Interviewer: What surface of the target does this nanobody cover?

Designer: The target is a transcriptional regulator from Clostridium perfringens. The nanobody covers a largely hydrophobic patch of strands, bordered by lysines and polar loops.

Interviewer: The target sequence is: EMLEKDGLIILGKSEQRGRKRSIHIIDLNKKIKKNVSEETIKNLIKFSKKQVNTNNDVFPKKVTNDYIVAVDNIFPDDIIIVEKVNSLEKDSIGLLLFENRTFIKKIFSDYEKVYDTDPIVLGKIIGVYRDFF

The starting nanobody is: EVQLVESGGGLVQPGGSLTLSCAASGFLLSEYYSAWYRQAPGKKRELVAGIDWLGALHYMDSVKGRFTISRDNAKNSVYLQMNSLRAEDTAVYYCATLLLLIDEDIWVWGQGTLVTVSS

Computed backbone of the complex, before any changes:
């Protein structure tokens, strides 16, 4: 009770109009102010799309601690820039879903096939941003 | 409110068919990865079929050719057509959508609908 820094103090009590619950739902559109400005995110997306010359949608994603990271140069709290594709070329780095867990790994063969239900390709990582300052 | 509501489960004979429906509210299904999962008594929940924002379809091997996942963006609904049902398809079926927000991954789950395949 002393540590009511949780969303219940902030979320449930002031967000009950028209929504029955936690900041978890209301925050779907309000997480932008955390560690990286909206302007920085926008520029990262623009730059990354230009660098790989893609018209596909691209989205930013912070690497969370529960991700299984099987590459040496991506760490928790990095912002990865993910291109929305459902197939991957050899040597690209994929954001993958396997048994409800999210993996970051390098692809060892041209076009990874989905055998059975795994892994599901969530996208191709085309950039990494890390704020050292 | 962000919500998924399944319907369409029931009792069916082997070889029969059912259509499961999943209606979403509070977000657009077309923007995210959605899937049907199932859980039989005493077993782990397993992915049955999925559909991503690009319309790519994924199926577990045991249901390929028998089940079809689809999405109707106008109704903000995803469906699972199940044909040639077998006793081993008996399970509670759950609709789920993965919301990939910049700061977190959120799985939205429905309450589940029971499918029983029995002679």

How should we read the comparisons?

Designer: All structures and binding outcomes are computational estimates, and none has been measured. Each design mutates the best nanobody so far, called the reference, and is compared with it. Numbering is sequential along each chain, with no antibody scheme.

Interviewer: What does E104R do in CDR3?

Designer: E104 only grazes target K61. Predicted affinity is essentially unchanged, so the reference stays. Arginine grazes the same lysine, probably too lightly for its charge to matter.

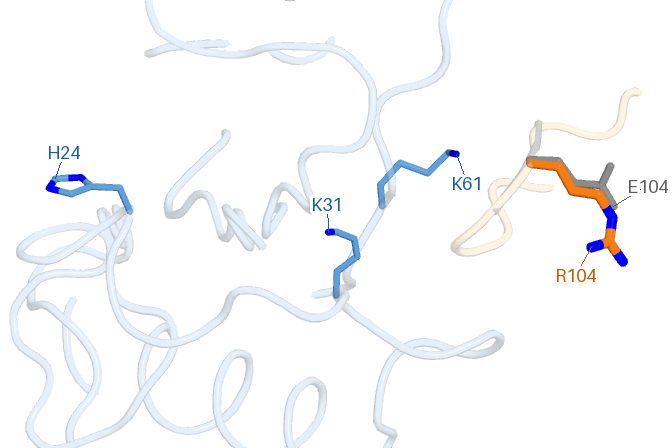
E104R near target H24, K31 and K61, with the old side chain gray, the new one orange and target residues blue. Dashes in these pictures mark polar contacts in a single prediction; only those that persist from model to model count as bonds in the text.

Interviewer: And D103Y with E104P?

Designer: Both old residues brush target K61, and D103 also brushes K62 and T64. The design comes out far behind in the prediction, with no reliable pose. Losing acids near lysines, or constraining the loop with proline, could be responsible.

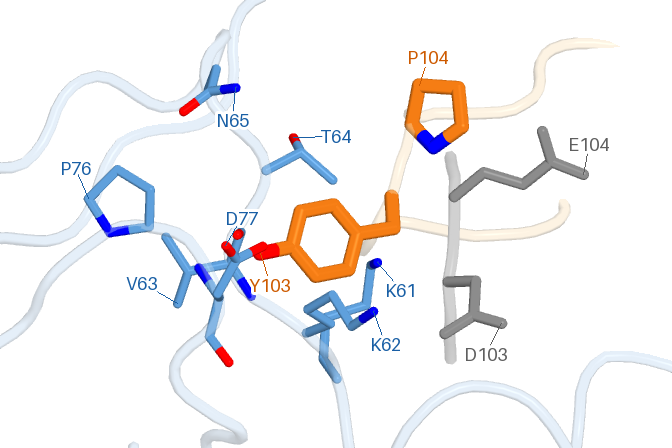
D103Y and E104P laid onto the reference pose, near target K61, K62 and T64.

Interviewer: What about Y33F with I102L?

Designer: Y33 in CDR1 rests on target L97 and I120. I102 in CDR3 meets target P60 and forms backbone hydrogen bonds with K61 and K62. Predicted affinity increases, and both mutations enter the reference. The pose shifts, those contacts persist, and L102 adds packing against target K61. Either dropping a hydroxyl beside hydrophobic residues or reshaping the loop's side chain may improve the fit.

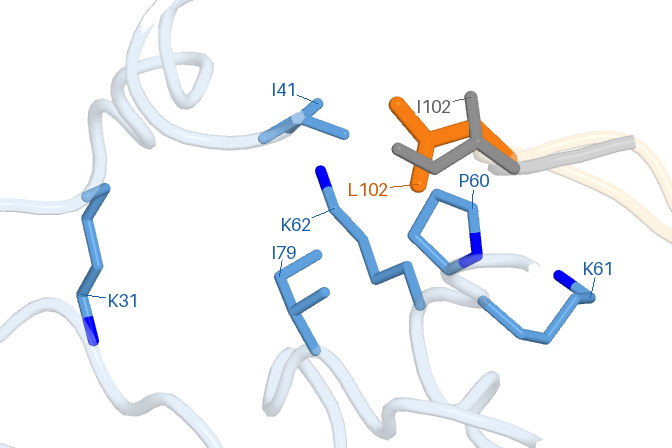
I102L near target P60, K61, K62 and I79.

Interviewer: How do L54E and L102Y fare?

Designer: L54 in CDR2 lies against target V85 and N86, and L102 against target P60 and K61. The pair is predicted to be neutral and is not kept. In a shifted pose, E54 hydrogen-bonds to target N86, while Y102 also reaches target K34, K62 and I79. Losses elsewhere, including a salt bridge from binder D103 to target K62, may offset the gains.

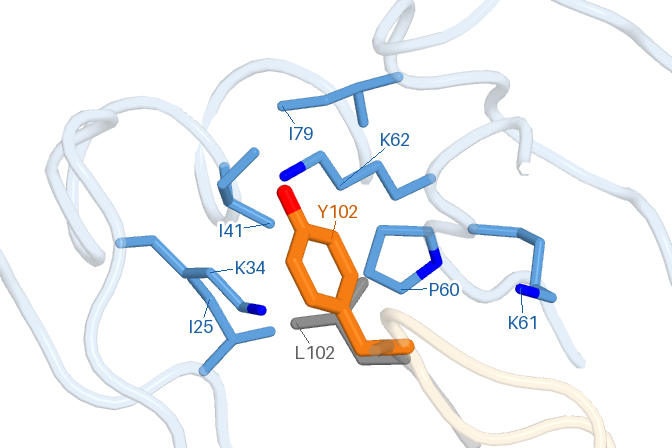
L102Y near target K34, P60, K61, K62 and I79.

Interviewer: What happens with F33I and A56D?

Designer: F33 contacts target L97 and I120, and A56 in CDR2 contacts target N86. Predicted affinity decreases. The pose moves, with I33 trading target L97 for L122 and D56 still against target N86. Losing the aromatic ring may be the cost, though the added charge could contribute.

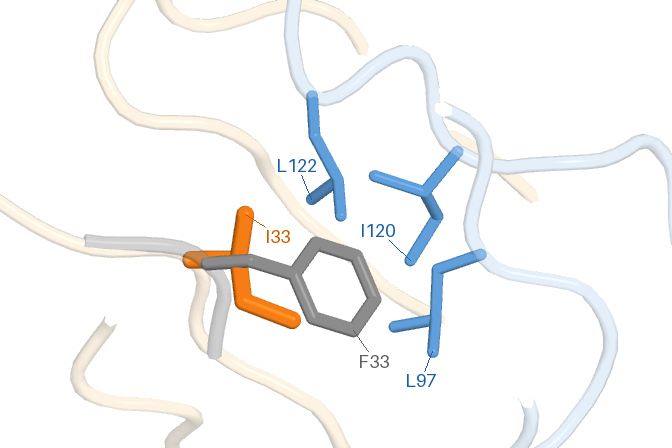
F33I near target L97, I120 and L122, with the old binder laid onto the new pose.

Interviewer: And W53P in CDR2?

Designer: W53 leans on target F59, K84 and L122. The design comes out about level in the prediction, so the reference stands. Proline makes no lasting contact, but binder E31 gains a backbone hydrogen bond to target K84, which may compensate.

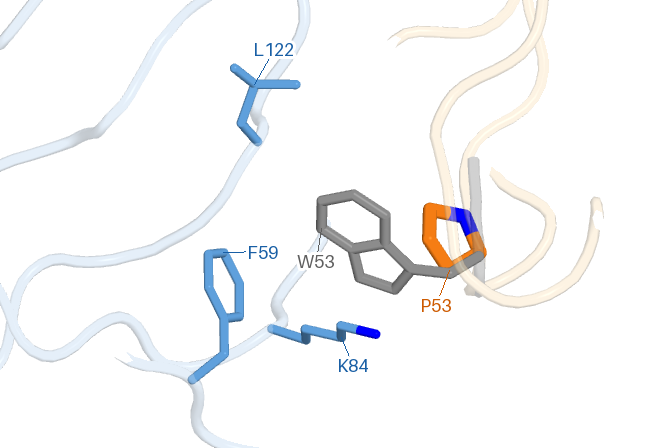
W53P near target F59, K84 and L122.

Interviewer: What about Y32W with W53A?

Designer: Y32 in CDR1 has no consistent contact, while W53 covers target F59, K84 and L122. This design comes out ahead in the prediction and becomes the reference. W32 also lacks a steady contact, A53 just brushes target K84, and the bond from binder E31 appears again. Binder W107 loses its packing on target N100. These contacts do not clearly explain the gain.

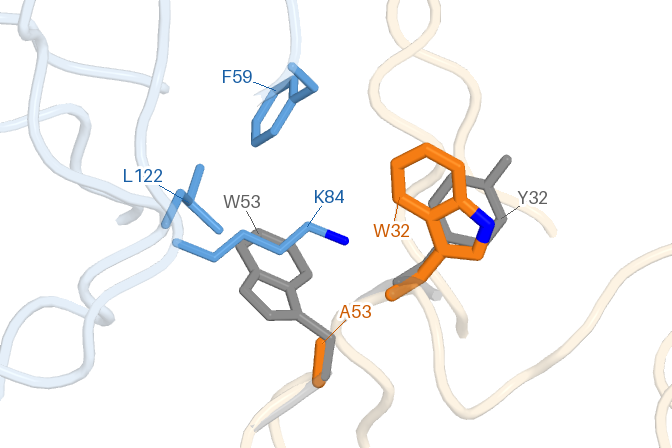
Y32W and W53A with target F59, K84 and L122.

Interviewer: What does L100I do?

Designer: L100 in CDR3 nestles against target F59, K61 and L122. The mutation is predicted to be deleterious. Isoleucine keeps those partners, but a backbone hydrogen bond to target K61 is lost at binder L102 and gained at E104. Branching nearer the backbone may disturb the loop.

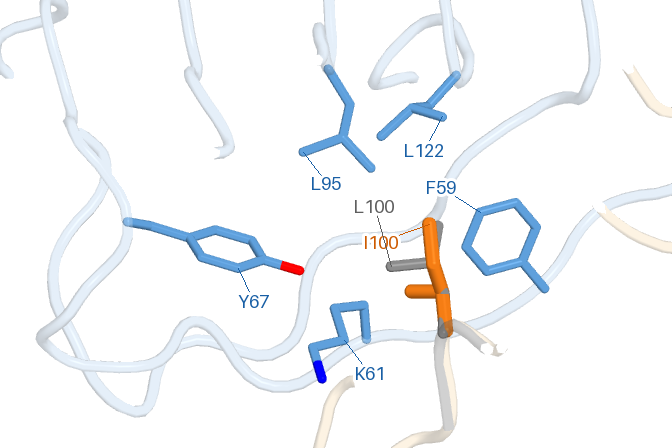
L100I near target F59, K61 and L122.

Interviewer: And F33K with A53D?

Designer: F33 sits on target L97 and I120, and A53 skims target K84. Predicted affinity decreases sharply, and no dependable pose emerges. Placing lysine on a hydrophobic patch is a plausible cause, although A53D may share the blame.

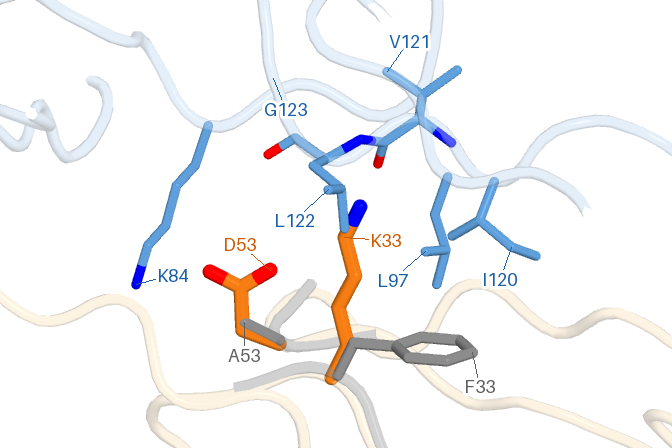
F33K and A53D laid onto the reference pose, near target K84, L97 and I120.

Interviewer: How about H58F with D105R?

Designer: H58 in CDR2 touches target I120. D105 in CDR3 forms a salt bridge with target K61, and both hydrogen-bonds to and packs against target Y67. The design falls far behind in the prediction, its placement uncertain. Arginine could repel that lysine, but its effect is not isolated.

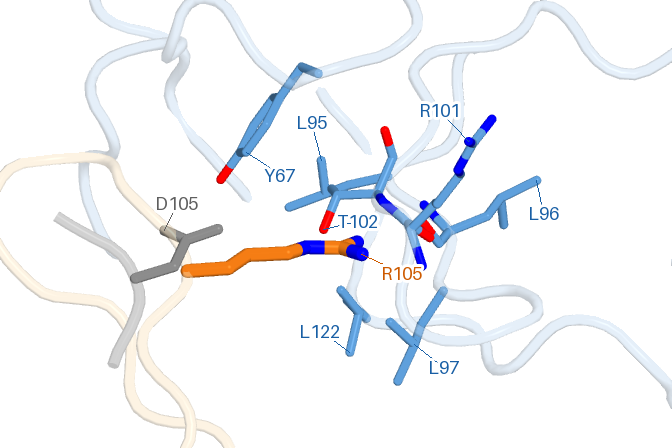
D105R laid onto the reference pose, near target Y67, L95 and T102.

Interviewer: What of E31Q with D105I?

Designer: E31 in CDR1 has its backbone bond to target K84, and D105 holds target K61 and Y67. The pair is predicted to be strongly deleterious, with no trustworthy pose. Glutamine could retain a backbone bond, so losing the aspartate seems the likelier cause.

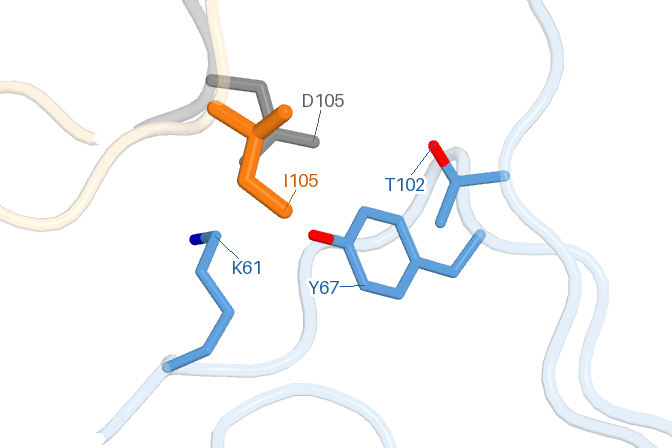
D105I laid onto the reference pose, near target K61, Y67 and T102.

Interviewer: And D105I with A56V instead?

Designer: A56 adjoins target N86, while D105 engages target K61 and Y67. Predicted affinity again decreases steeply, leaving the pose unresolved. Suspicion falls on the shared isoleucine, which can form neither of aspartate's polar contacts.

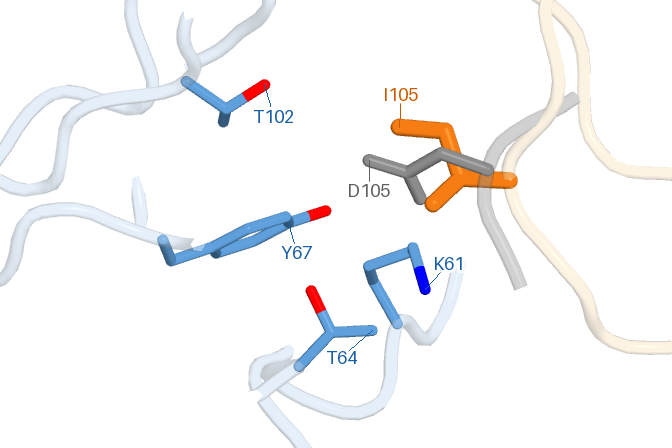
D105I laid onto the reference pose, near target K61, T64 and Y67.

Interviewer: What about E104D with D105L?

Designer: E104 is at the fringe of target K61, the salt bridge partner of binder D105. This design comes out far behind in the prediction, without a settled pose. An aspartate one position earlier apparently cannot stand in for D105.

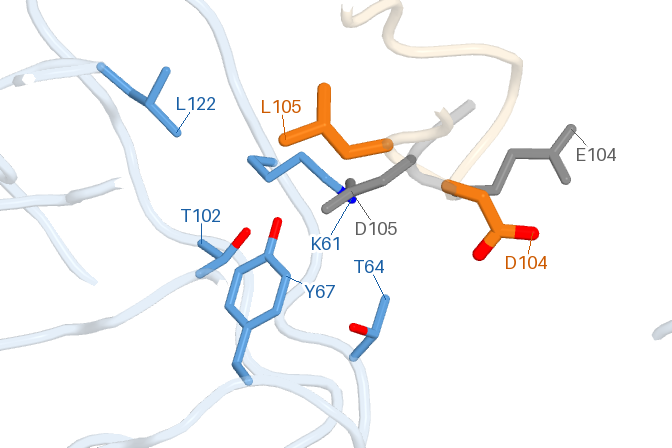
E104D and D105L laid onto the reference pose, near target K61, T64 and Y67.

Interviewer: How do F33G and L54T compare?

Designer: F33 covers target L97 and I120, and L54 covers target V85 and N86. There is a large decrease in predicted affinity, and the nanobody cannot be placed reliably. Glycine probably leaves the hydrophobic patch uncovered, though threonine may also cost packing.

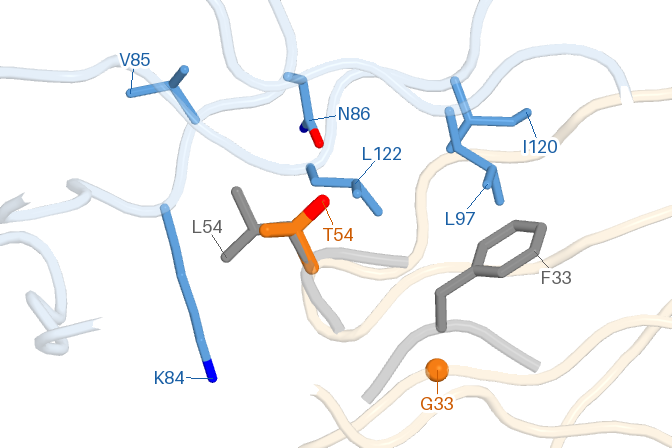
F33G and L54T laid onto the reference pose, near target V85, N86, L97 and I120.

Interviewer: And L102D alone?

Designer: L102 presses against target P60 and K61, with backbone bonds to K61 and K62. The mutation is predicted to be highly deleterious. The pose shifts, and of those contacts only the bond to target K62 survives. A short, charged side chain seems unable to supply the packing that isoleucine, leucine and tyrosine offer.

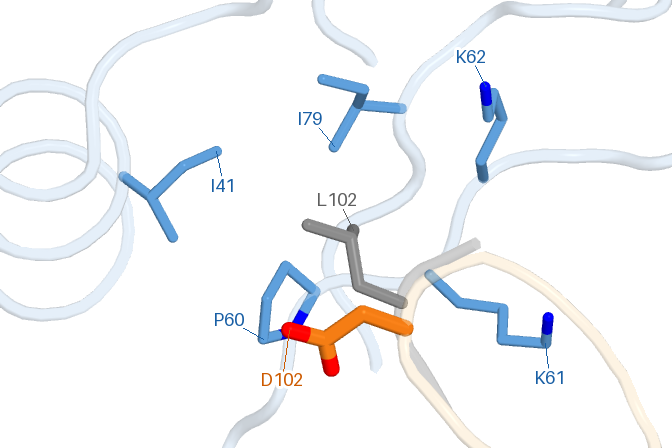
L102D near target I41, P60, K61, K62 and I79.

Interviewer: What does D105N do?

Designer: D105 pairs with target K61 and bonds to Y67. The design lands far behind in the prediction. Asparagine hydrogen-bonds to both, but the salt bridge is gone, the pose shifts, and binder L102 loses its backbone bond to target K61. Since size hardly changes, the negative charge is probably what matters.

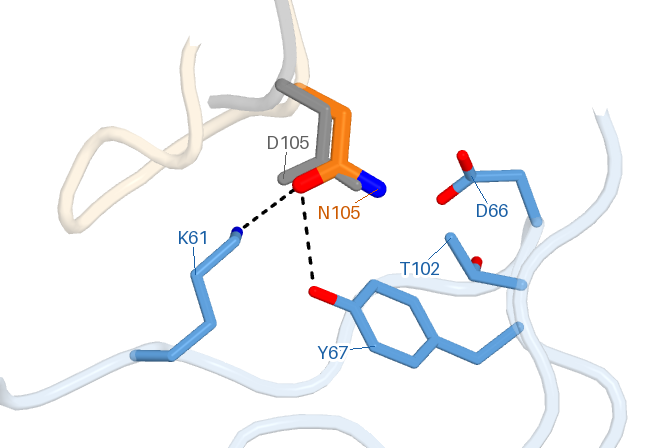
D105N near target K61, D66 and Y67.

Interviewer: What about Y59F in CDR2?

Designer: Binder Y59 has no stable contact with the target. The mutation is predicted to be neutral and is not carried forward. Phenylalanine only skirts target Y115 and D116, suggesting a peripheral position.

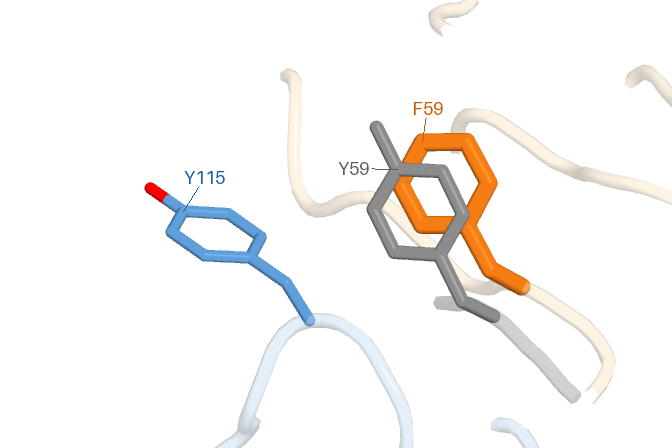
Y59F near target Y115.

Interviewer: And D52V?

Designer: D52 in CDR2 lightly touches target N86 and V121. The mutation is predicted to be beneficial and joins the reference. Valine itself only brushes target V85, N86, I120 and V121. However, binder L54 and A56 gain backbone hydrogen bonds to target N86, L54 gives up its packing there, and binder F33 reaches target L122. Removing a charge beside hydrophobic residues may let the loop settle.

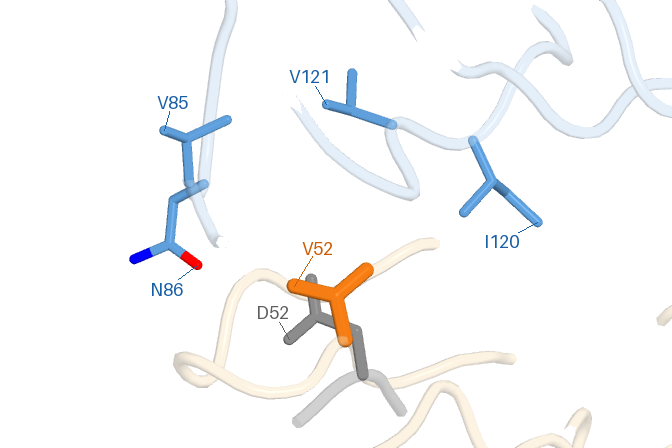
D52V near target V85, N86, I120 and V121.

Interviewer: Which design ranks highest overall?

Designer: The one carrying Y32W, Y33F, D52V, W53A and I102L, which comes out far ahead of the start in the prediction and has a confidently modelled interface.

Its sequence is: EVQLVESGGGLVQPGGSLTLSCAASGFLLSEWFSAWYRQAPGKKRELVAGIVALGALHYMDSVKGRFTISRDNAKNSVYLQMNSLRAEDTAVYYCATLLLLLDEDIWVWGQGTLVTVSS

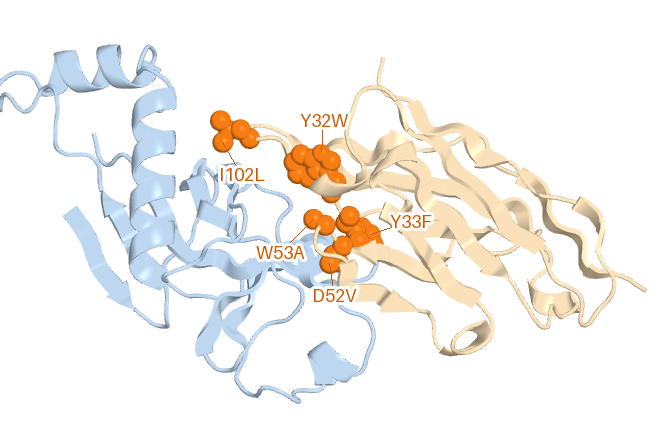
The whole final complex, with the target pale blue, the binder pale orange and side chains that differ from the start as orange spheres.

Interviewer: What does this target want from a binder?

Designer: In CDR3, the predictions favor aspartate at 105 for target K61 and Y67, leucine at 100 against target F59 and L122, and a hydrophobic residue such as leucine at 102, whose backbone bonds to target K61 and K62. In CDR1 they favor an aromatic ring at 33 over target L97 and I120, though that evidence comes from paired mutations. In CDR2 they prefer valine to aspartate at 52, with the nearby backbone bonding to target N86.

Binder positions 53, 59 and 104 tolerate some change. The predictions argue against removing the charge at 105, placing an acid at 102, swapping leucine for isoleucine at 100 and, less certainly, giving up the ring at 33.